# Changing a nanobody against a Blautia hansenii acetyltransferase

The surface this nanobody covers is mostly β-strand, with aromatic and aliphatic side chains flanked by charged residues and short helical stretches. It belongs to a GNAT family acetyltransferase from Blautia hansenii, and the sequence shown may be just one domain of that protein. Every structure and outcome here is a model's prediction, untested by experiment.

Target sequence: MRLKKKDKIFYLRKLPKQDINEVLRLTVRTVEEDYFVGIEEKEQHAFLFHYSDIGKIVFITYGEALERK

Starting nanobody: QVQLVESGGGVVQTGDSLMLSCTVSGHTSSIYSLGWFRQTPRKQREFVAAIGASRGHAIYGNSVKGRFTVSRDNAKNMVYLRMNSLKPEDTAVYFCAVGVSQAGIFTGVEDYDYWGQGTQVTVSS

The predicted pose of the binder on its target:
Amino acid sequence: MRLKKKDKIFYLRKLPKQDINEVLRLTVRTVEEDYFVGIEEKEQHAFLFHYSDIGKIVFITYGEALERK
Amino acid sequence: QVQLVESGGGVVQTGDSLMLSCTVSGHTSSIYSLGWFRQTPRKQREFVAAIGASRGHAIYGNSVKGRFTVSRDNAKNMVYLRMNSLKPEDTAVYFCAVGVSQAGIFTGVEDYDYWGQGTQVTVSS
Repeated sequence: MRLKKKDKIFYLRKLPKQDINEVLRLTVRTVEEDYFVGIEEKEQHAFLFHYSDIGKIVFITYGEALERK
Repeated sequence: QVQLVESGGGVVQTGDSLMLSCTVSGHTSSIYSLGWFRQTPRKQREFVAAIGASRGHAIYGNSVKGRFTVSRDNAKNMVYLRMNSLKPEDTAVYFCAVGVSQAGIFTGVEDYDYWGQGTQVTVSS
């Protein structure tokens, strides 16, 4: 499966020390050979992931992210 | 636990270069991201740059892109911030930080678990 710019992806943000457990909707901004970057719309924060992170902390569907929450 | 100590701050002139260092100590096998943030009075901490712990990919804030370079030396447990073409607007307390909770490289303050005490950089006009 190939990511493209403007695709929607879902980041399962678990930060126990900050007491955060949430799903963020990101828009893909950058697609490279071994990484990609998503942008969160509200705060415009950037999140850089490796493709091996797909299925672990970042997901193609909201439902998949929720199942891991 | 993890401790971070920044060094290399000081007073410099517009156009100068400066390199900040951050020593990361303590035991952890799960550092994923090493970042630099800065803060001026009355403002929230601003993202400056971050680099991946296992891969050398980096993200830069828009205001520093092209002028600052983040790098790391895993053997020495160090992260560096080389700052070129400094401007008065770069005056701030600079903090290094590490993220240990999630894989990836992040630009949000909340995504970083451990923080240094900060080092002052002052750029005169």

Residues are numbered sequentially along each chain, without an antibody numbering scheme. The binder starts out touching the target through its CDR2 and CDR3 loops. Each round is compared with the parent sequence, meaning the best design so far.

## Round 1: F106D

What happens when Phe106 in the binder's CDR3 becomes aspartate?

Result: The change is predicted to be deleterious and is dropped. Phe106 rests against the target's Tyr11 and Phe47, while the variant cannot be placed reliably on the target. A small, charged side chain is probably a poor substitute for a ring in this aromatic patch.

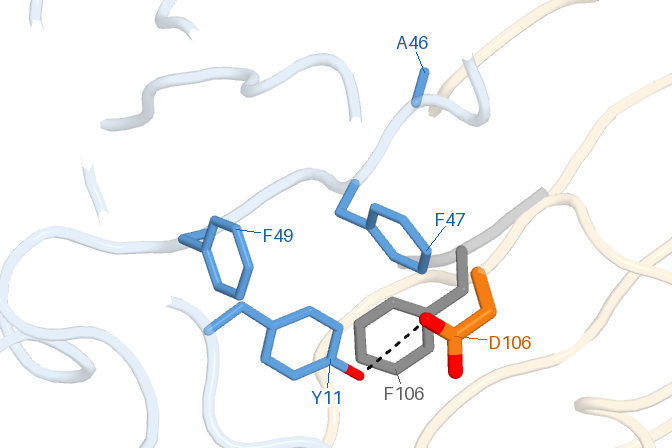
F106D near target Tyr11, Phe47 and Phe49, with the old side chain gray, the new one orange and target residues blue. In every panel, a dashed line is a polar contact in that particular model; the description keeps to bonds found in a majority of the models.

## Round 2: R55Y + T107S + E110K

How does the binder fare with tyrosine at 55 in CDR2, plus serine at 107 and lysine at 110 in CDR3?

Result: The set is predicted to be beneficial and becomes the parent sequence. Tyr55 still lies against target His50 but gives up arginine's hydrogen bond to it and the salt bridge with target Asp34. Ser107 keeps threonine's hydrogen bonds to the backbone of target Ala46.

Glu110 forms a salt bridge with target Arg13 and touches Ile20; Lys110 instead brings a like charge near Arg13 and hydrogen-bonds through its backbone to target Gln18. Binder Asp113 also leaves target Lys17. These contacts do not explain the gain, and no single change can be credited.

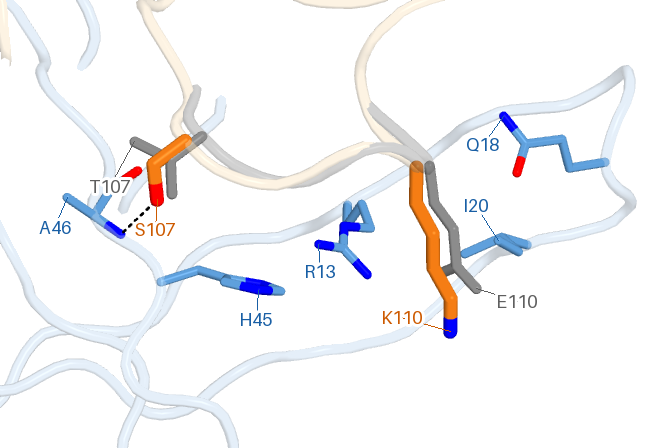
E110K and T107S with target Arg13, Gln18, Ile20, His45 and Ala46.

## Round 3: Y55L

What does leucine do in place of the binder's Tyr55?

Result: Y55L is predicted to be deleterious, so tyrosine stays. The parent's ring lies against target His50, and the variant has no dependable bound structure. Leucine may lack the flat face that tyrosine and arginine can offer a histidine.

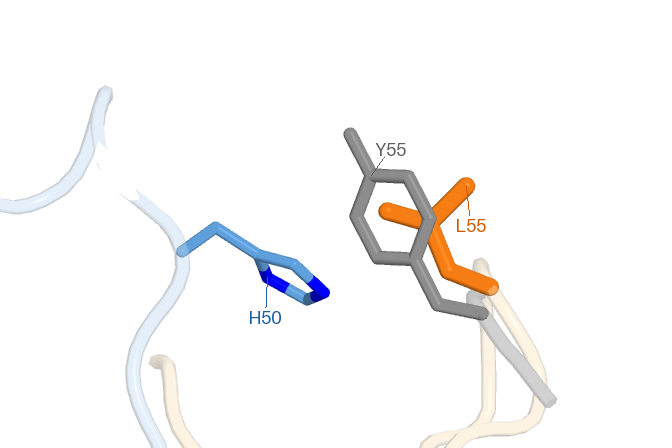
Y55L beside target His50.

## Round 4: I105V

What follows from shortening Ile105 in CDR3 to valine?

Result: This change is predicted to be beneficial and is carried forward. Both residues pair backbones with target Leu48 and nestle against it. The only new contact puts framework Lys65 near the like-charged target Arg29, hardly an obvious advantage. The smaller side chain may simply fit more easily.

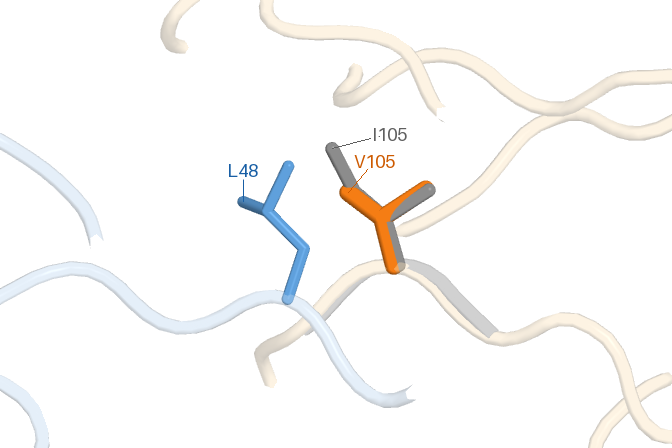
I105V beside target Leu48.

## Round 5: A103P

How does proline compare with alanine at CDR3 position 103?

Result: Proline is predicted to be strongly beneficial and joins the parent sequence. Ala103 only grazes the target's Phe49, Asp53 and Ile57, whereas Pro103 settles against Ile57. Besides adding nonpolar contact, the ring restricts the backbone and may hold the loop in a suitable shape.

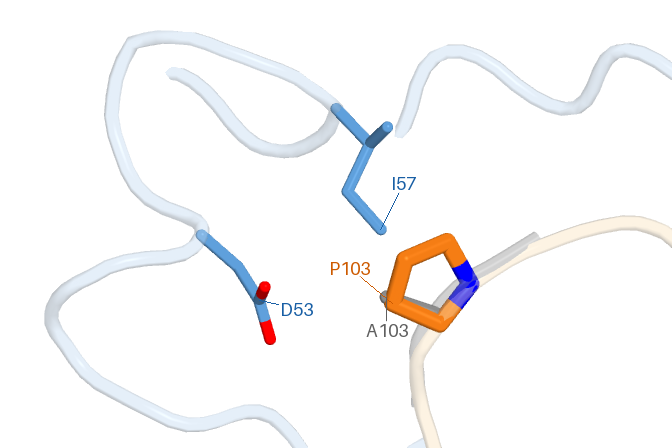
A103P with target Asp53 and Ile57.

## Round 6: I59L

What is the effect of exchanging Ile59 in CDR2 for its isomer leucine?

Result: The exchange is predicted to be beneficial and is kept. Isoleucine reaches only target Leu48, while leucine also meets Val37 and Ala46. Branching farther from the backbone seems to let it cover more of this hydrophobic patch.

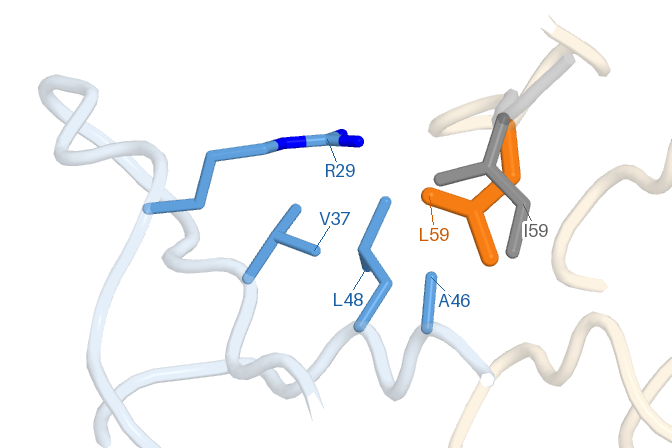
I59L among target Arg29, Val37, Ala46 and Leu48.

## Round 7: Y55E + L59V + K110D

What comes of giving the binder acidic residues at 55 and 110 and valine at 59?

Result: Together they are predicted to be strongly deleterious, and none is kept. In the parent, Tyr55 meets target His50, Leu59 covers the Val37 patch, and Lys110 touches Arg13 and Gln18. The variant's placement is too uncertain to read new contacts. Aspartate might seem a natural partner for Arg13, but its own effect cannot be separated from losing the ring at 55 and shortening residue 59.

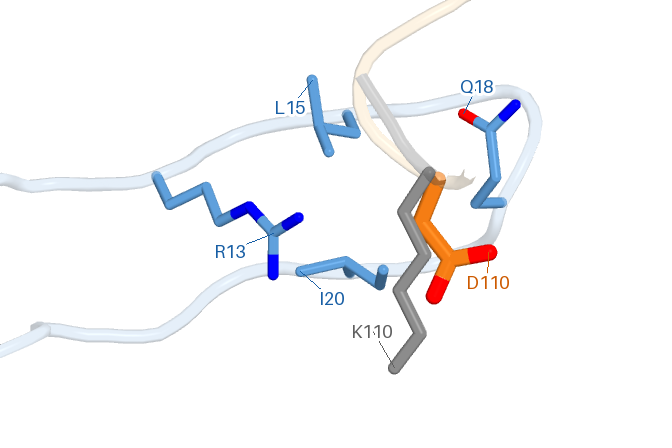
K110D with target Arg13, Leu15, Gln18 and Ile20.

## Round 8: L59F

How does phenylalanine perform at the binder's position 59?

Result: It is predicted to be strongly deleterious, and leucine remains. Phe59 retains contact with target Ala46 and Leu48 but misses Val37, and binder Gln102 loses its hydrogen bond to target Tyr11. The rigid ring probably fits this patch poorly, suggesting that shape matters as well as hydrophobicity.

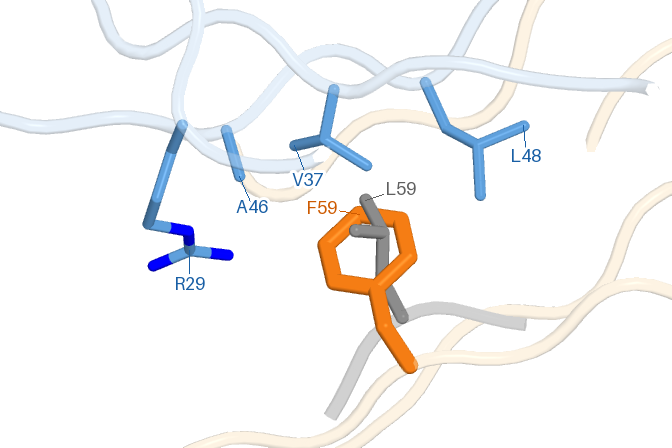
L59F among target Arg29, Val37, Ala46 and Leu48.

## Round 9: G108L

What if Gly108 in CDR3 becomes leucine?

Result: G108L is predicted to be strongly deleterious and is discarded. Glycine just brushes target His45; leucine presses against His45 and Phe47, and binder residues 59, 106 and 110 gain contacts too. However, neighboring Ser107 loses its backbone pairing and packing with target Ala46. The added bulk, or the loss of glycine's flexibility, may shift the loop on the strand.

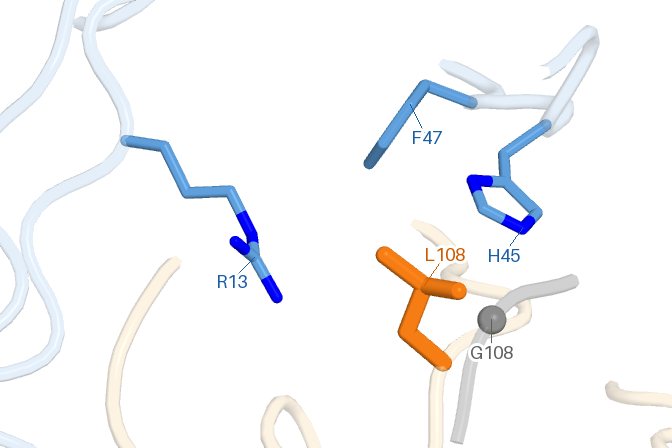
G108L with target Arg13, His45 and Phe47.

## Round 10: Y55H + P103S + Y114L

What do histidine at 55, serine at 103 and leucine at 114 do to the binder together?

Result: The combination is predicted to be deleterious, leaving the parent sequence unchanged. His55 still meets target His50. Ser103 trades proline's contact with target Ile57 for a hydrogen bond to Asp53, and Leu114 in CDR3 loses tyrosine's hydrogen bond to target Lys17. Removing proline is a plausible cause given round 5, but is not isolated here.

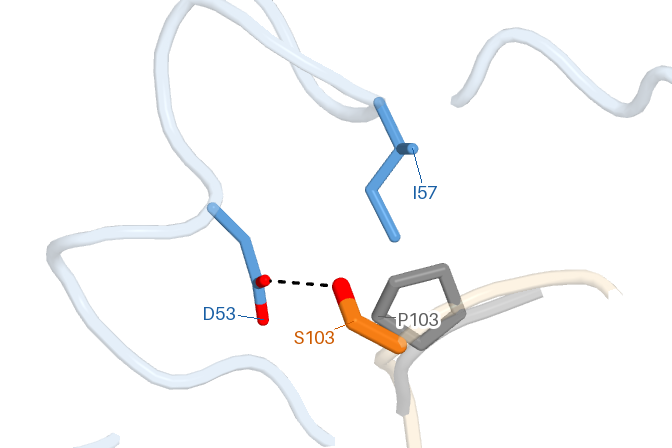
P103S with target Asp53 and Ile57.

## Round 11: V105I

How does isoleucine at binder position 105 compare with valine in the present parent?

Result: The reversal is predicted to be deleterious, so valine is retained. Backbone pairing and packing with target Leu48 persist, and binder Phe106 even gains contact with target Tyr11. The contacts offer no explanation, but the preference agrees with round 4.

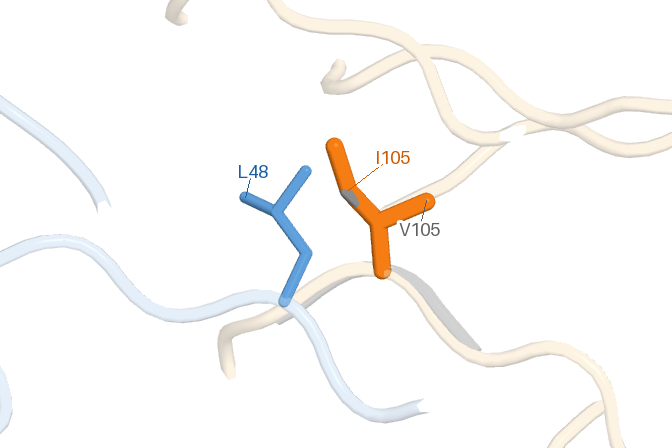
V105I beside target Leu48.

## Round 12: S101D

What does aspartate bring to CDR3 position 101?

Result: The change is predicted to be neutral and is not adopted. Ser101 skims the target's Lys14, Leu15 and Pro16. Asp101 sits more closely against Leu15 and Pro16 but forms no salt bridge with Lys14, so its charge apparently finds little use.

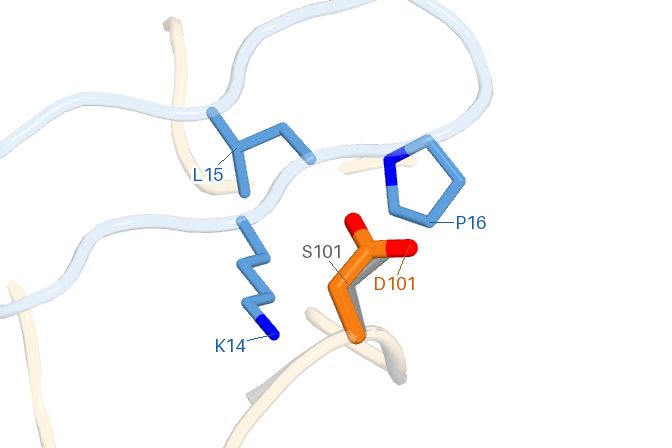
S101D with target Lys14, Leu15 and Pro16.

## Round 13: S101N + P103L

How does CDR3 respond to asparagine at 101 and leucine at 103?

Result: The pair is predicted to be strongly deleterious and is set aside. Asn101 makes firmer contact with target Leu15 than serine does, but Leu103 only brushes Phe49, Asp53 and Ile57, losing proline's close fit. Binder Lys110 also stops leaning on target Arg13. A need for proline would fit earlier rounds, although asparagine may share the blame.

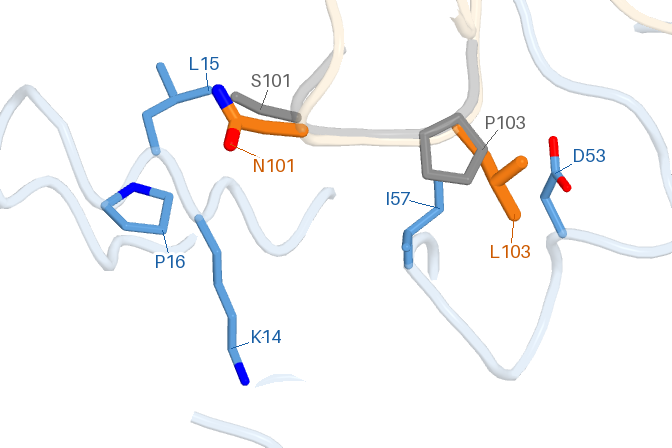
S101N and P103L with target Lys14, Leu15, Pro16, Asp53 and Ile57.

## Round 14: G52H + S54R

What happens when Gly52 and Ser54 in CDR2 become histidine and arginine?

Result: These changes are predicted to be beneficial, and both enter the parent sequence. Neither original residue touches the target consistently. His52 makes only glancing contact with target Leu48, and Arg54 has no lasting partner. The contacts leave the gain unexplained, though an effect on loop shape is possible.

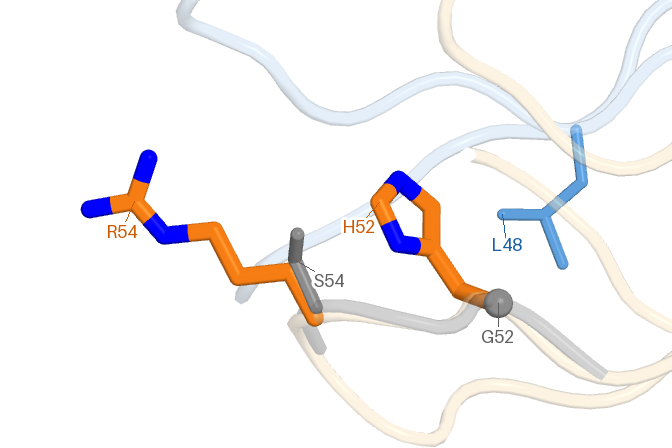
G52H and S54R with target Leu48.

## Round 15: V105M

How does methionine fare in place of the binder's Val105?

Result: Methionine is predicted to be strongly deleterious, and valine stays. The backbone pairing and packing with target Leu48 survive, but adjacent binder Phe106 loses contact with target Phe49. Together with the isoleucine results, this suggests a site suited to a compact side chain.

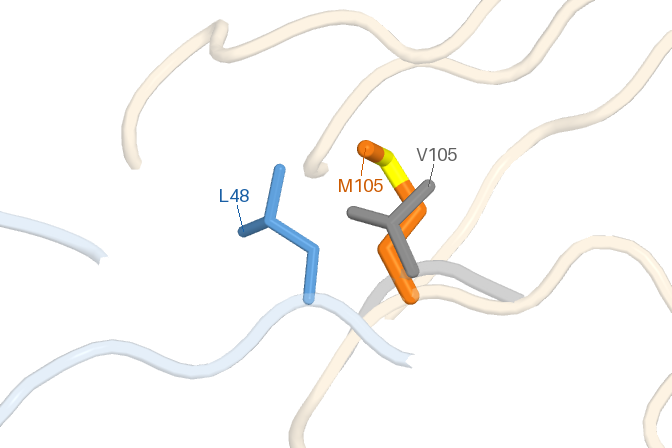
V105M beside target Leu48.

## Round 16: A58T

What is the effect of threonine for Ala58 in CDR2?

Result: A58T is predicted to be neutral, and the parent keeps alanine. Either residue has only marginal contact with target Leu48, so the extra hydroxyl and methyl groups probably have little to engage.

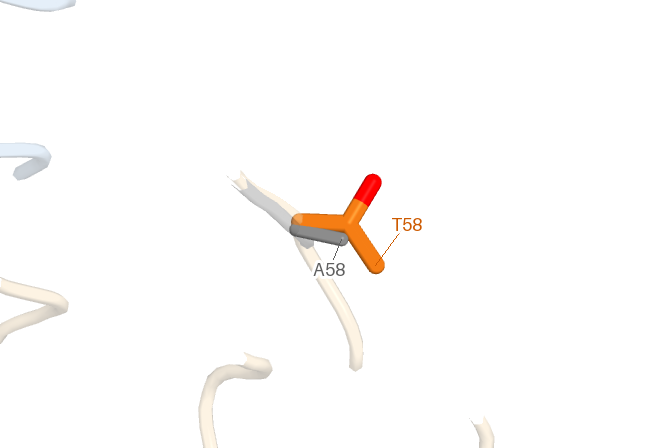
A58T, with no target residue near enough to be drawn.

## Round 17: Q102G + G108L

What follows when CDR3 takes glycine at 102 and leucine at 108?

Result: This pairing is predicted to be strongly deleterious and is not kept. Gln102 hydrogen-bonds to target Tyr11 and the Leu12 backbone and lies along Lys14; glycine keeps none of this. Leu108 reaches target Arg13, His45 and Phe47, while binder Leu59 and Val105 lose their packing with Leu48. Since G108L is already strongly deleterious alone in round 9, the cost of removing glutamine remains uncertain.

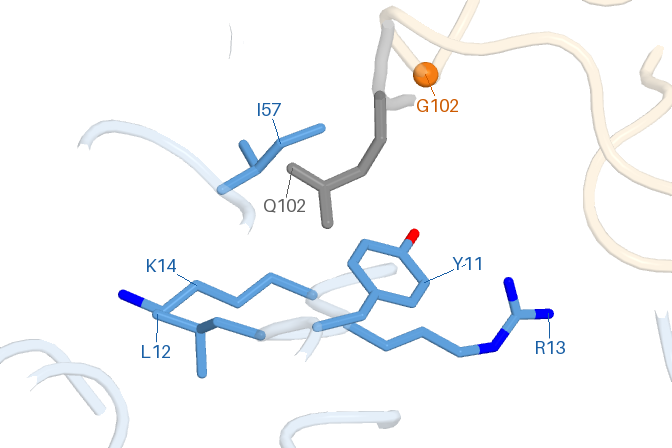
Q102G with target Tyr11, Leu12, Arg13, Lys14 and Ile57.

## Round 18: D113W

What does tryptophan do in place of Asp113 in CDR3?

Result: It is predicted to be neutral, so aspartate remains. Where Asp113 grazes target Lys17, Trp113 lies against Lys17 and Gln18, and binder Ser101 and Gln102 pick up contacts as well. Covering these polar, probably exposed residues seems to bring no net advantage.

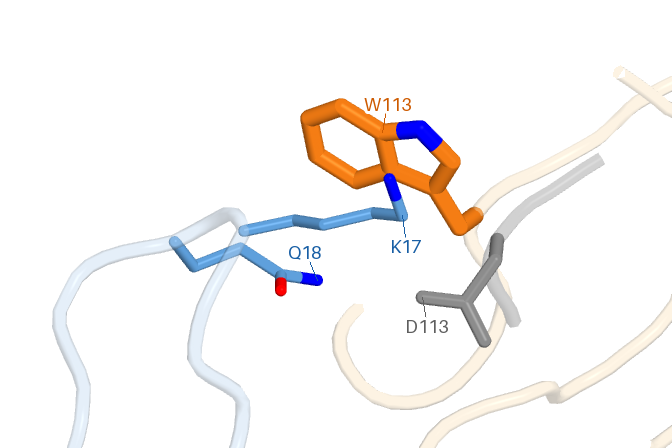
D113W with target Lys17 and Gln18.

## Round 19: S101I

How does isoleucine compare with the binder's Ser101?

Result: The change is predicted to be strongly deleterious, and serine is kept. Ile101 turns a light touch on target Leu15 into a firm one, and binder Asp111 gains a hydrogen bond to target Tyr11, but binder Gln102 comes away from target Lys14. Since aspartate is tolerated here, a bulky, branched, nonpolar side chain may be what disturbs the loop.

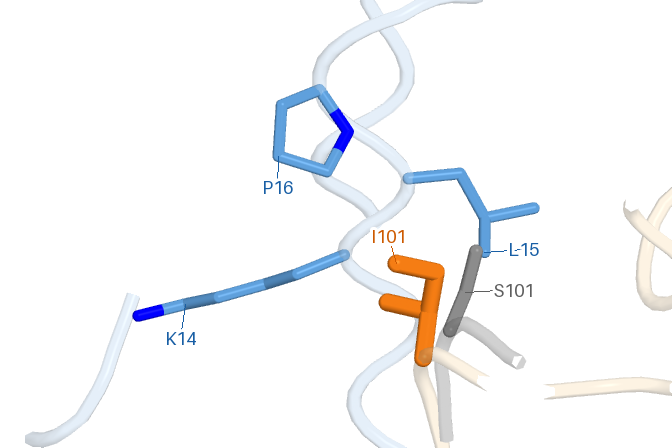
S101I with target Lys14, Leu15 and Pro16.

## What does this target want from a binder?

The best design is the parent sequence from round 14, carrying G52H + S54R + R55Y + I59L + A103P + I105V + T107S + E110K. It is predicted to be far better than the start, with a confidently modelled interface.

Final nanobody: QVQLVESGGGVVQTGDSLMLSCTVSGHTSSIYSLGWFRQTPRKQREFVAAIHARYGHALYGNSVKGRFTVSRDNAKNMVYLRMNSLKPEDTAVYFCAVGVSQPGVFSGVKDYDYWGQGTQVTVSS

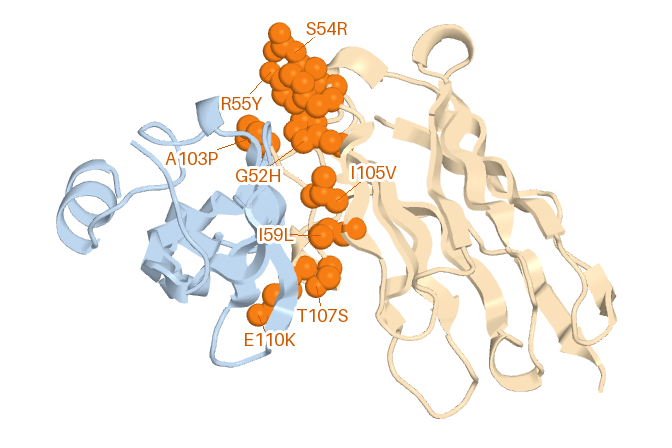
The whole final complex, with the target pale blue, the binder pale orange and side chains that differ from the start as orange spheres.

The predictions favor a CDR3 whose residues 105 and 107 pair backbones with the target's Leu48 and Ala46. Around that pairing they prefer compact valine at 105, phenylalanine at 106 against target Phe47 and Phe49, proline at 103 against target Ile57, and glycine over leucine at 108. Binder Gln102 hydrogen-bonds to target Tyr11 and Leu12, and Asp111 forms a salt bridge with target Arg13, though neither is varied alone.

In CDR2, they favor leucine at 59 over the target's Val37, Ala46 and Leu48, and tyrosine rather than leucine at 55 against target His50. Binder His57 adds contact with target Asp34, Tyr35 and Leu48. His52, Arg54, Ser107 and Lys110 enter the binder only in combinations, so their individual worth is unknown.

The predictions argue against aspartate at 106, larger side chains at 105, phenylalanine at 59, leucine at 108 and isoleucine at 101, while the changes tried at 58 and 113 make little difference. Extra contact alone is a poor guide: this surface appears to favor side chains that fit without displacing their neighbors.